Side-chain swaps in a nanobody against a bacterial YdhG-like protein

The target is a bacterial YdhG-like domain-containing protein: MTRYIMTEAEKENLINLLDSLVMAAVPKASKVAKYGGTLYTLKPDEKEGQFCGVFPYKAHVQLSFAHGASLDDPDGLLEGGGKFRRHLTYKSTDDVDANVVKRFCKAAIKL

The starting nanobody, numbered sequentially like the target: QVQLVESGGGLVQPGRSLRLSCAASGYISNLNTMAWYRQAPGKQRELVASIFGKNLTVYADSVKGRFTISRDNGKNTVYLQMNSLKPEDTAVYYCNVNANSYWGQGTQVTVSS

Backbone model:
Amino acid sequence: MTRYIMTEAEKENLINLLDSLVMAAVPKASKVAKYGGTLYTLKPDEKEGQFCGVFPYKAHVQLSFAHGASLDDPDGLLEGGGKFRRHLTYKSTDDVDANVVKRFCKAAIKL
Amino acid sequence: QVQLVESGGGLVQPGRSLRLSCAASGYISNLNTMAWYRQAPGKQRELVASIFGKNLTVYADSVKGRFTISRDNGKNTVYLQMNSLKPEDTAVYYCNVNANSYWGQGTQVTVSS
């Protein structure tokens, strides 16, 4: 057993929680299965419509924001050093702050 | 194999209440997510409420404060208490387990004068 392996049940529960929060924040979002996870978009036929994605990894789940570098983040919660993308990293449902997730999702669709 | 059966739908006047039930047959672990979705004619299916474990809940903004999702700990049953119903709540309501893995066949809720 490696140091950061999540059980499949824990990972599934975390994915479902994040999915529910994204859909609660942006009820009109469409889901596209891609890159081993779920992309959320307001324009499924266009790449520019993608605003976030939930991507499972071996030891964590990421909530990624396509233009996260442009989001207001006064508490410095977003991670990543790329030009556009930022993400939040979760290792359990206990790590998830529902208000933070909803706030970033709602902000992302206004860009 | 899991089967989900929704019940409790019907025709009610605006401002009234309904309680939906979803009973799962087969085995579902206590860690599974249970949720209610709805779909009105010509619209996409949308999340109404989800429950994770015993007490962690998520609601769509359109129903928050009016609808309550709950779960029977000793049974594979999830409920949706729908208060202060509006015509906009008219839809087929679907039960869902494990985020797209298992769906019920739906129960119609119609809110009309």

The structures and binding effects described here, however plausible, are computed and have not been measured.

The first mutant is F52Y. In the starting design, our parent, the binder's F52 sits in CDR2 and rests against N16, L17 and S20 on a target helix. Upon this swap, the complex is predicted to form far less readily. No reliable binding arrangement emerges, so there are no new contacts to read. Tyrosine adds only a hydroxyl at the tip of the ring, which suggests there is little room for extra length there.

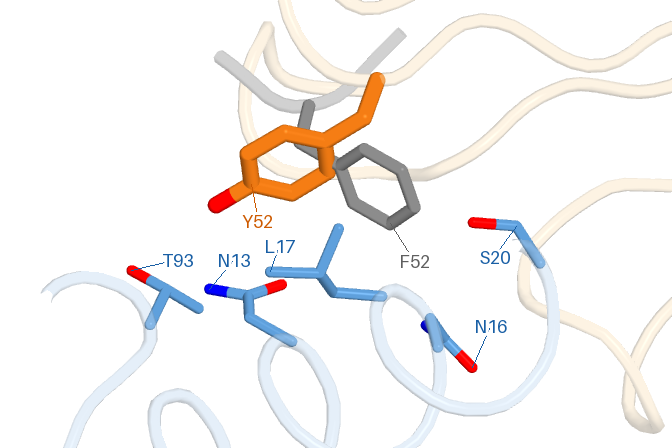
F52Y is shown with target N16, L17 and S20, the old side chain in gray, the new one in orange and the target's residues in blue. These views use one predicted model apiece and draw its polar contacts as dashes; some don't hold up in repeat predictions, and the text doesn't count them.

L56F changes another CDR2 residue, a leucine that leans on the target's L17. Put simply, the swap is expected to make the binder stick less tightly. The mutant's position on the target is uncertain. Both side chains are hydrophobic, but a flat ring may fit L17 less well while offering nothing in return.

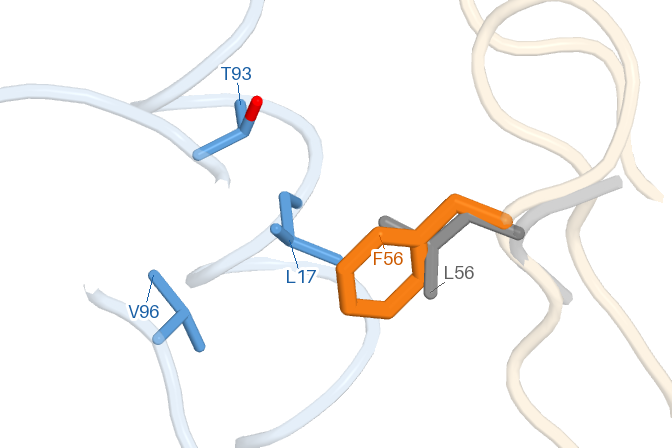
L56F is shown with target L17, T93 and V96.

A99P lies in CDR3, where the parent's alanine touches the target's N16. Engineered into the parent, it loosens predicted binding. The model cannot place this mutant with confidence. Proline restricts the backbone and removes its amide hydrogen, either of which could disturb this short loop.

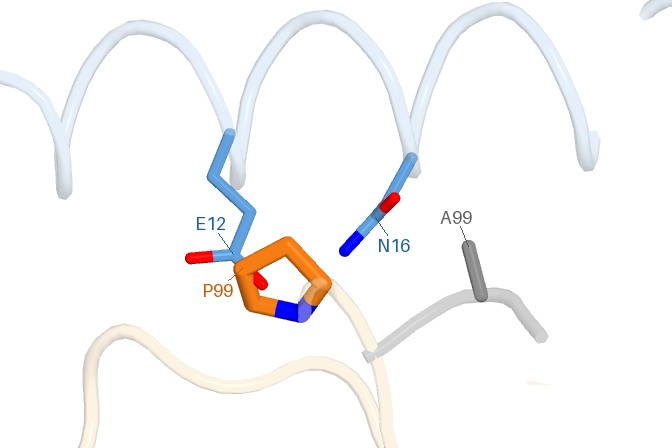
A99P, laid onto the parent's pose, is shown with target E12 and N16.

S50W replaces a CDR2 serine that hydrogen-bonds to the target's S20. Given this swap, the model would expect greatly diminished binding. It finds no convincing complex. Two serines must be close to share a hydrogen bond, so tryptophan probably both breaks the bond and holds the surfaces apart.

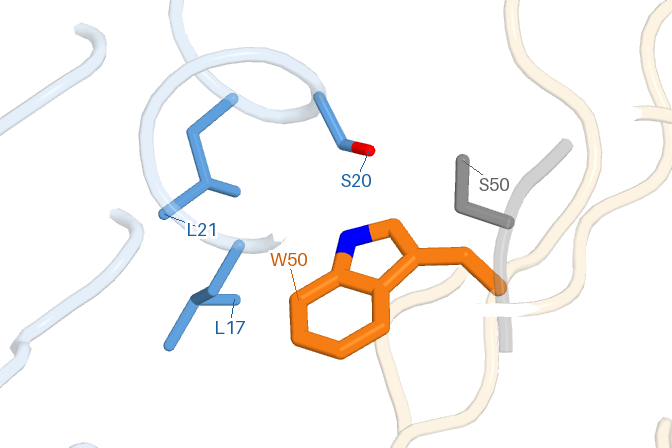
S50W is shown with target L17, S20 and L21.

S50T alters the same partner of the target's S20, keeping a hydroxyl and adding a methyl group. The predicted affinity it confers trails the parent's. Its contacts cannot be read reliably, but the methyl may crowd the site or turn the hydroxyl away from S20.

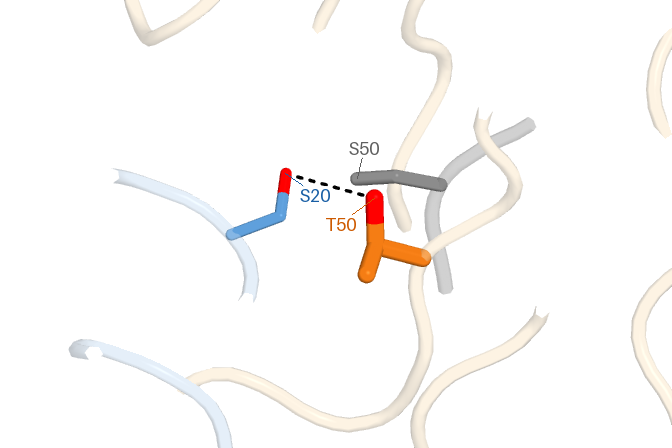
S50T is shown with target S20.

V58Y moves to a CDR2 valine that nestles against the target's S20 and L21. Where this swap is made, predicted affinity falls steeply. No dependable pose results. A likely explanation is that valine fills a shallow spot on the helix that cannot take an aromatic ring.

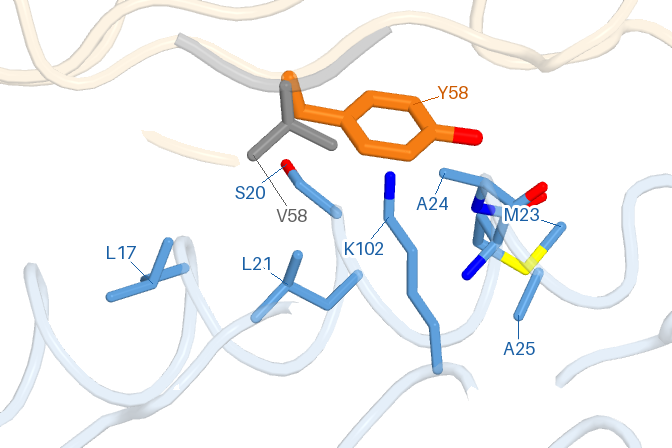
V58Y, laid onto the parent's pose, is shown with target S20, L21, A24 and K102.

S50N puts an amide in place of the hydroxyl that bonds to the target's S20. With it, the modelled complex forms much less readily. The binder is left without a well-defined position. Asparagine can make hydrogen bonds too, so polarity alone seems insufficient, and serine's short reach probably matters.

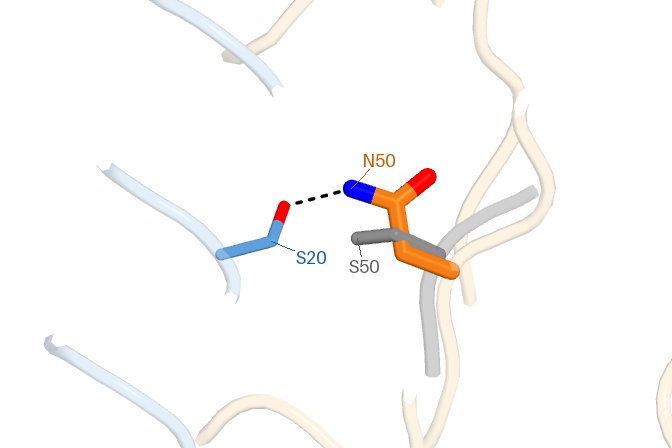
S50N is shown with target S20.

L56S puts a small polar residue where leucine meets the target's L17. In short, the binder is predicted to hold the target less tightly. The geometry is again uncertain, though serine would presumably leave the hydrophobic L17 partly uncovered.

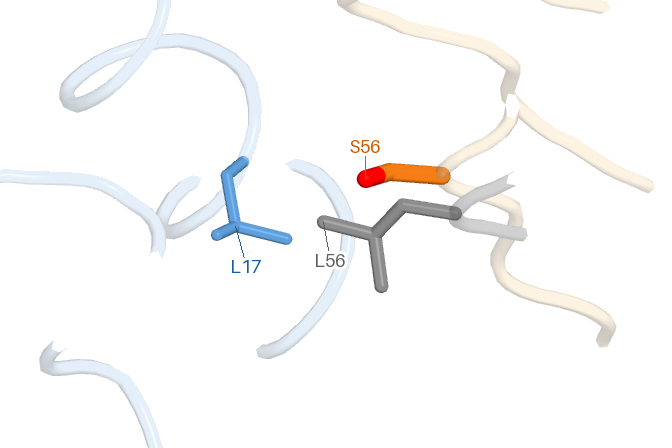
L56S is shown with target L17.

T33S is in CDR1, where the threonine both hydrogen-bonds to the target's N16 and presses against it. Built into the parent, the swap tightens modelled binding. Serine keeps the hydrogen bond and gives up the packing. The contacts alone do not explain the gain, though losing the methyl may let the hydroxyl or its neighbors settle more comfortably. This mutant becomes the parent.

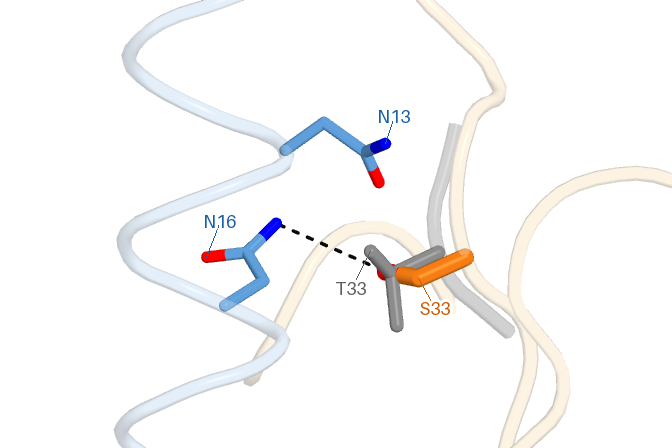
T33S is shown with target N13 and N16.

V58I lengthens the valine against the target's S20 and L21 by one carbon. For this mutant, the model expects sharply diminished binding. It gives no trustworthy pose. Isoleucine shares valine's hydrophobicity and branching, so, taken with V58Y, the result points to a strict size limit.

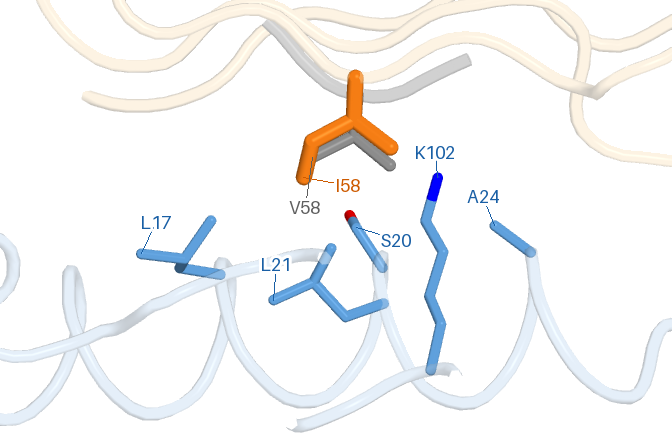
V58I is shown with target L17, S20, L21 and A24.

F52H changes the ring that lies across the target's N16, L17 and S20. The computed affinity far exceeds the parent's. Histidine still contacts N16 and L17 but now hydrogen-bonds to S20, and the binder's S33 gains packing against N16. The smaller ring probably suits this mixed surface because it covers the leucine while offering a nitrogen to the serine hydroxyl. The parent now carries T33S+F52H.

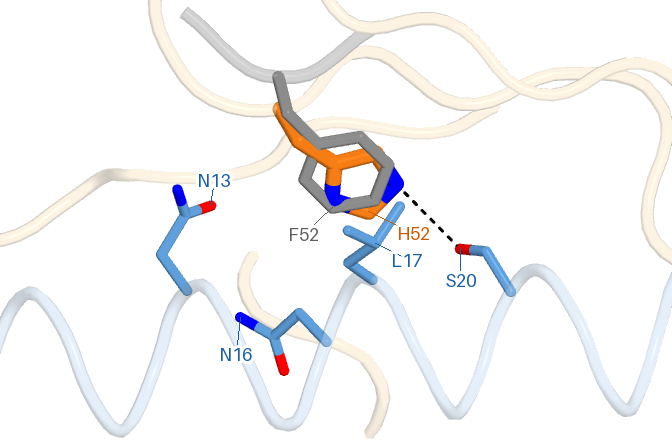
F52H is shown with target N13, N16, L17 and S20.

N98L replaces a CDR3 asparagine that touches the target's E12. With this swap, predicted affinity climbs. Leucine lies against N16 instead, while the binder's H52 loses its contact with that residue. In CDR1, the binder's N30 gains hydrogen bonds to the target's E12 and N13, along with packing on E12. The benefit may come from leucine covering N16, from the new CDR1 contacts, or from both. The parent becomes T33S+F52H+N98L.

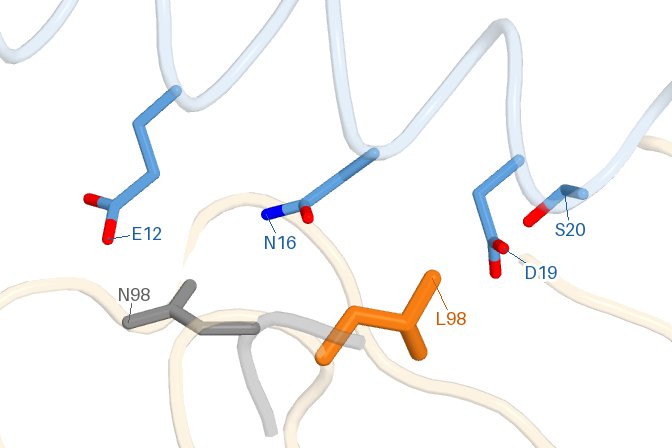
N98L is shown with target E12, N16, D19 and S20.

H52Y replaces the histidine that now touches the target's L17 and bonds to S20. Upon this swap, the complex is expected to form far less readily. As with F52Y, no reliable arrangement is found. Tyrosine's hydroxyl lies much farther out than histidine's nitrogens, so it probably overshoots S20 and crowds the site.

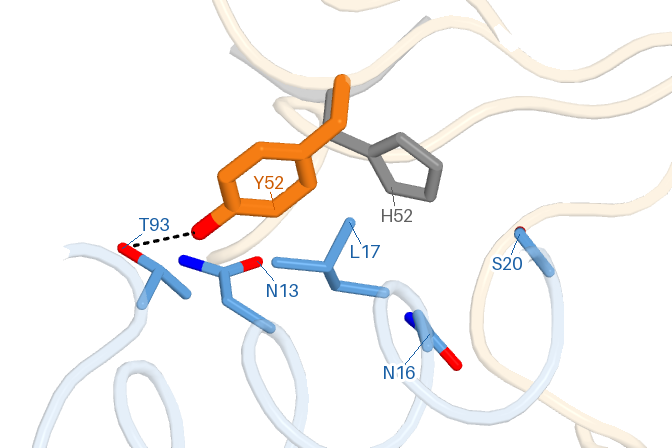
H52Y is shown with target N16, L17 and S20.

L98M exchanges the leucine on the target's N16 for a more flexible hydrophobic chain. Put simply, the binder is predicted to stick about as well as before. Methionine keeps the contact, and the binder's H52 touches N16 again. This position seems to accept either nonpolar shape, and the parent keeps leucine.

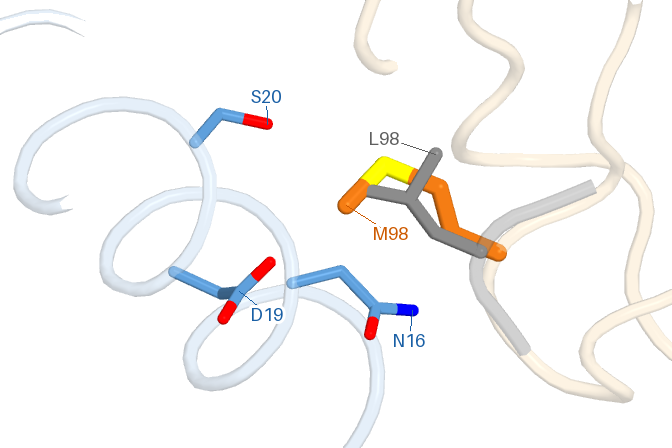
L98M is shown with target N16, D19 and S20.

S50V removes the hydroxyl that bonds to the target's S20 and adds a nonpolar branch. Introduced into the parent, it greatly loosens predicted binding. The mutant cannot be placed with any certainty. Valine is shaped like threonine but cannot hydrogen-bond, which may explain why it appears the more damaging, although the two are made in different parents.

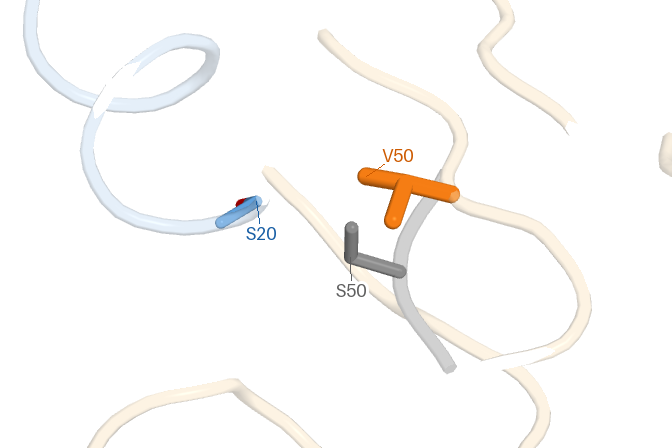
S50V is shown with target S20.

L56Y puts tyrosine in place of the leucine beside the target's L17. Given this swap, the model would expect essentially unaltered binding. Tyrosine keeps the L17 contact and hydrogen-bonds to the backbone of the target's V96, while the binder's N30 stops packing on E12. A ring evidently can fit here, and the added bond may supply what phenylalanine lacks, though L56F is made in an earlier parent. Leucine stays.

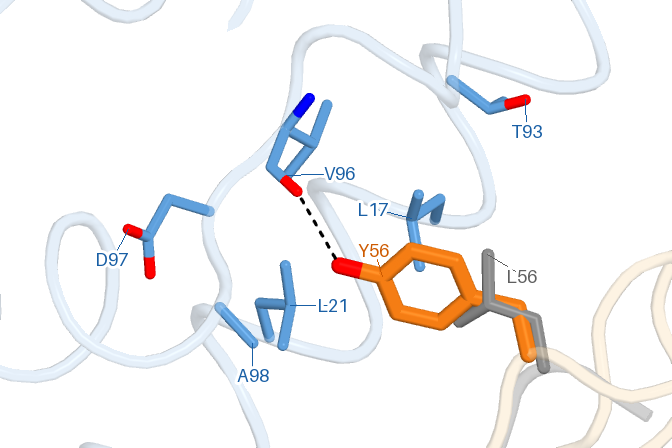
L56Y is shown with target L17, T93 and V96.

H52D puts a carboxylate where histidine meets the target's L17 and S20. The predicted affinity falls far behind the parent's. Aspartate makes no lasting contact with the target, and the binder's N30 loses its hold on E12 and N13. The side chain is probably too short to replace the ring, and its charge is poorly suited to a leucine neighbor.

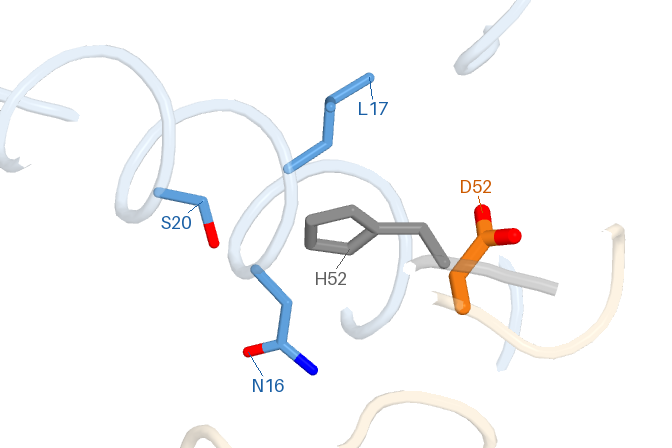
H52D is shown with target N16, L17 and S20.

S50D places a carboxylate at the serine that bonds to the target's S20. Where this swap is made, modelled affinity drops sharply. Aspartate does hydrogen-bond to S20 and also presses against it, and the binder's H52 regains N16, but its N30 loses all contact with E12 and N13. Burying a charge is costly, and the larger group may also shift the binder. Keeping a hydrogen bond is therefore no guarantee of keeping the fit, and the parent stands.

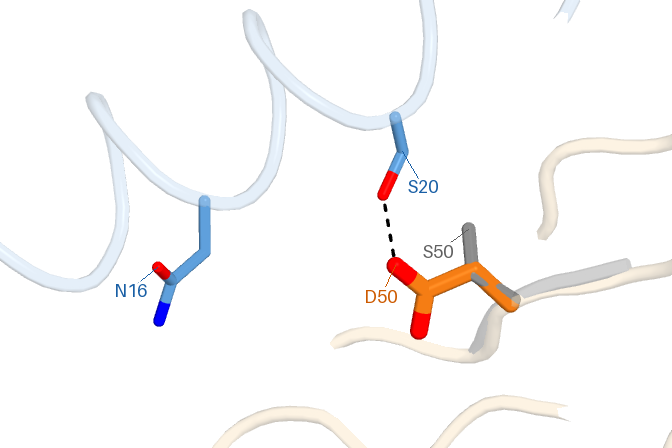
S50D is shown with target N16 and S20.

The best design overall is T33S+F52H+N98L, with a confidently modelled interface and much stronger predicted binding than the start: QVQLVESGGGLVQPGRSLRLSCAASGYISNLNSMAWYRQAPGKQRELVASIHGKNLTVYADSVKGRFTISRDNGKNTVYLQMNSLKPEDTAVYYCNVLANSYWGQGTQVTVSS

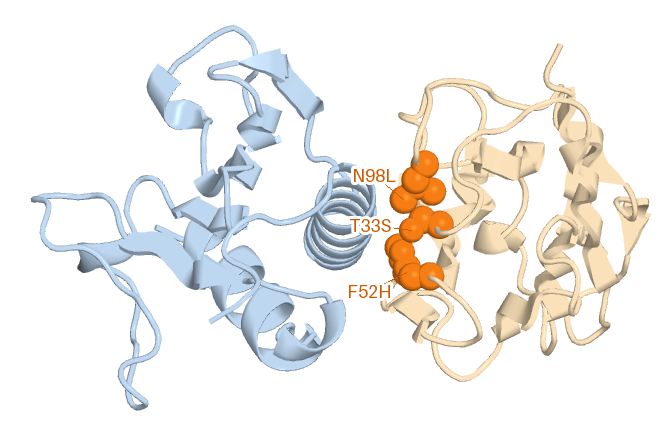
The whole final complex is shown with the target in pale blue, the binder in pale orange and the side chains that differ from the start as orange spheres.

The predictions favor a binder that closely fits the target's helical face from E12 to A24, with CDR2 centered on S20. They prefer serine at binder position 50 and histidine at 52, both hydrogen-bonding to S20, with the histidine also covering L17. Position 58 is best left as valine against S20 and L21. Position 56 has more latitude, taking leucine on L17 or a tyrosine that also reaches the backbone of V96.

Around the target's N16, the predictions favor serine over threonine at binder position 33 and leucine or methionine at 98. Alanine is preferred to proline at 99, where it touches the target's E12 in the final design. The binder's N30 and N32 add hydrogen bonds at the E12 and N13 end of the helix. Its Q44, L47, Y59 and D61 also make contact, the last through a salt bridge to the target's K106, but none of these six positions is tested by a swap.

The predictions disfavor anything larger than serine at 50 or valine at 58, tyrosine or aspartate at 52, and serine or phenylalanine at 56. Near the target's S20, they are unforgiving of even one extra carbon, and they reward a hydrogen bond when the side chain that makes it also fits the space.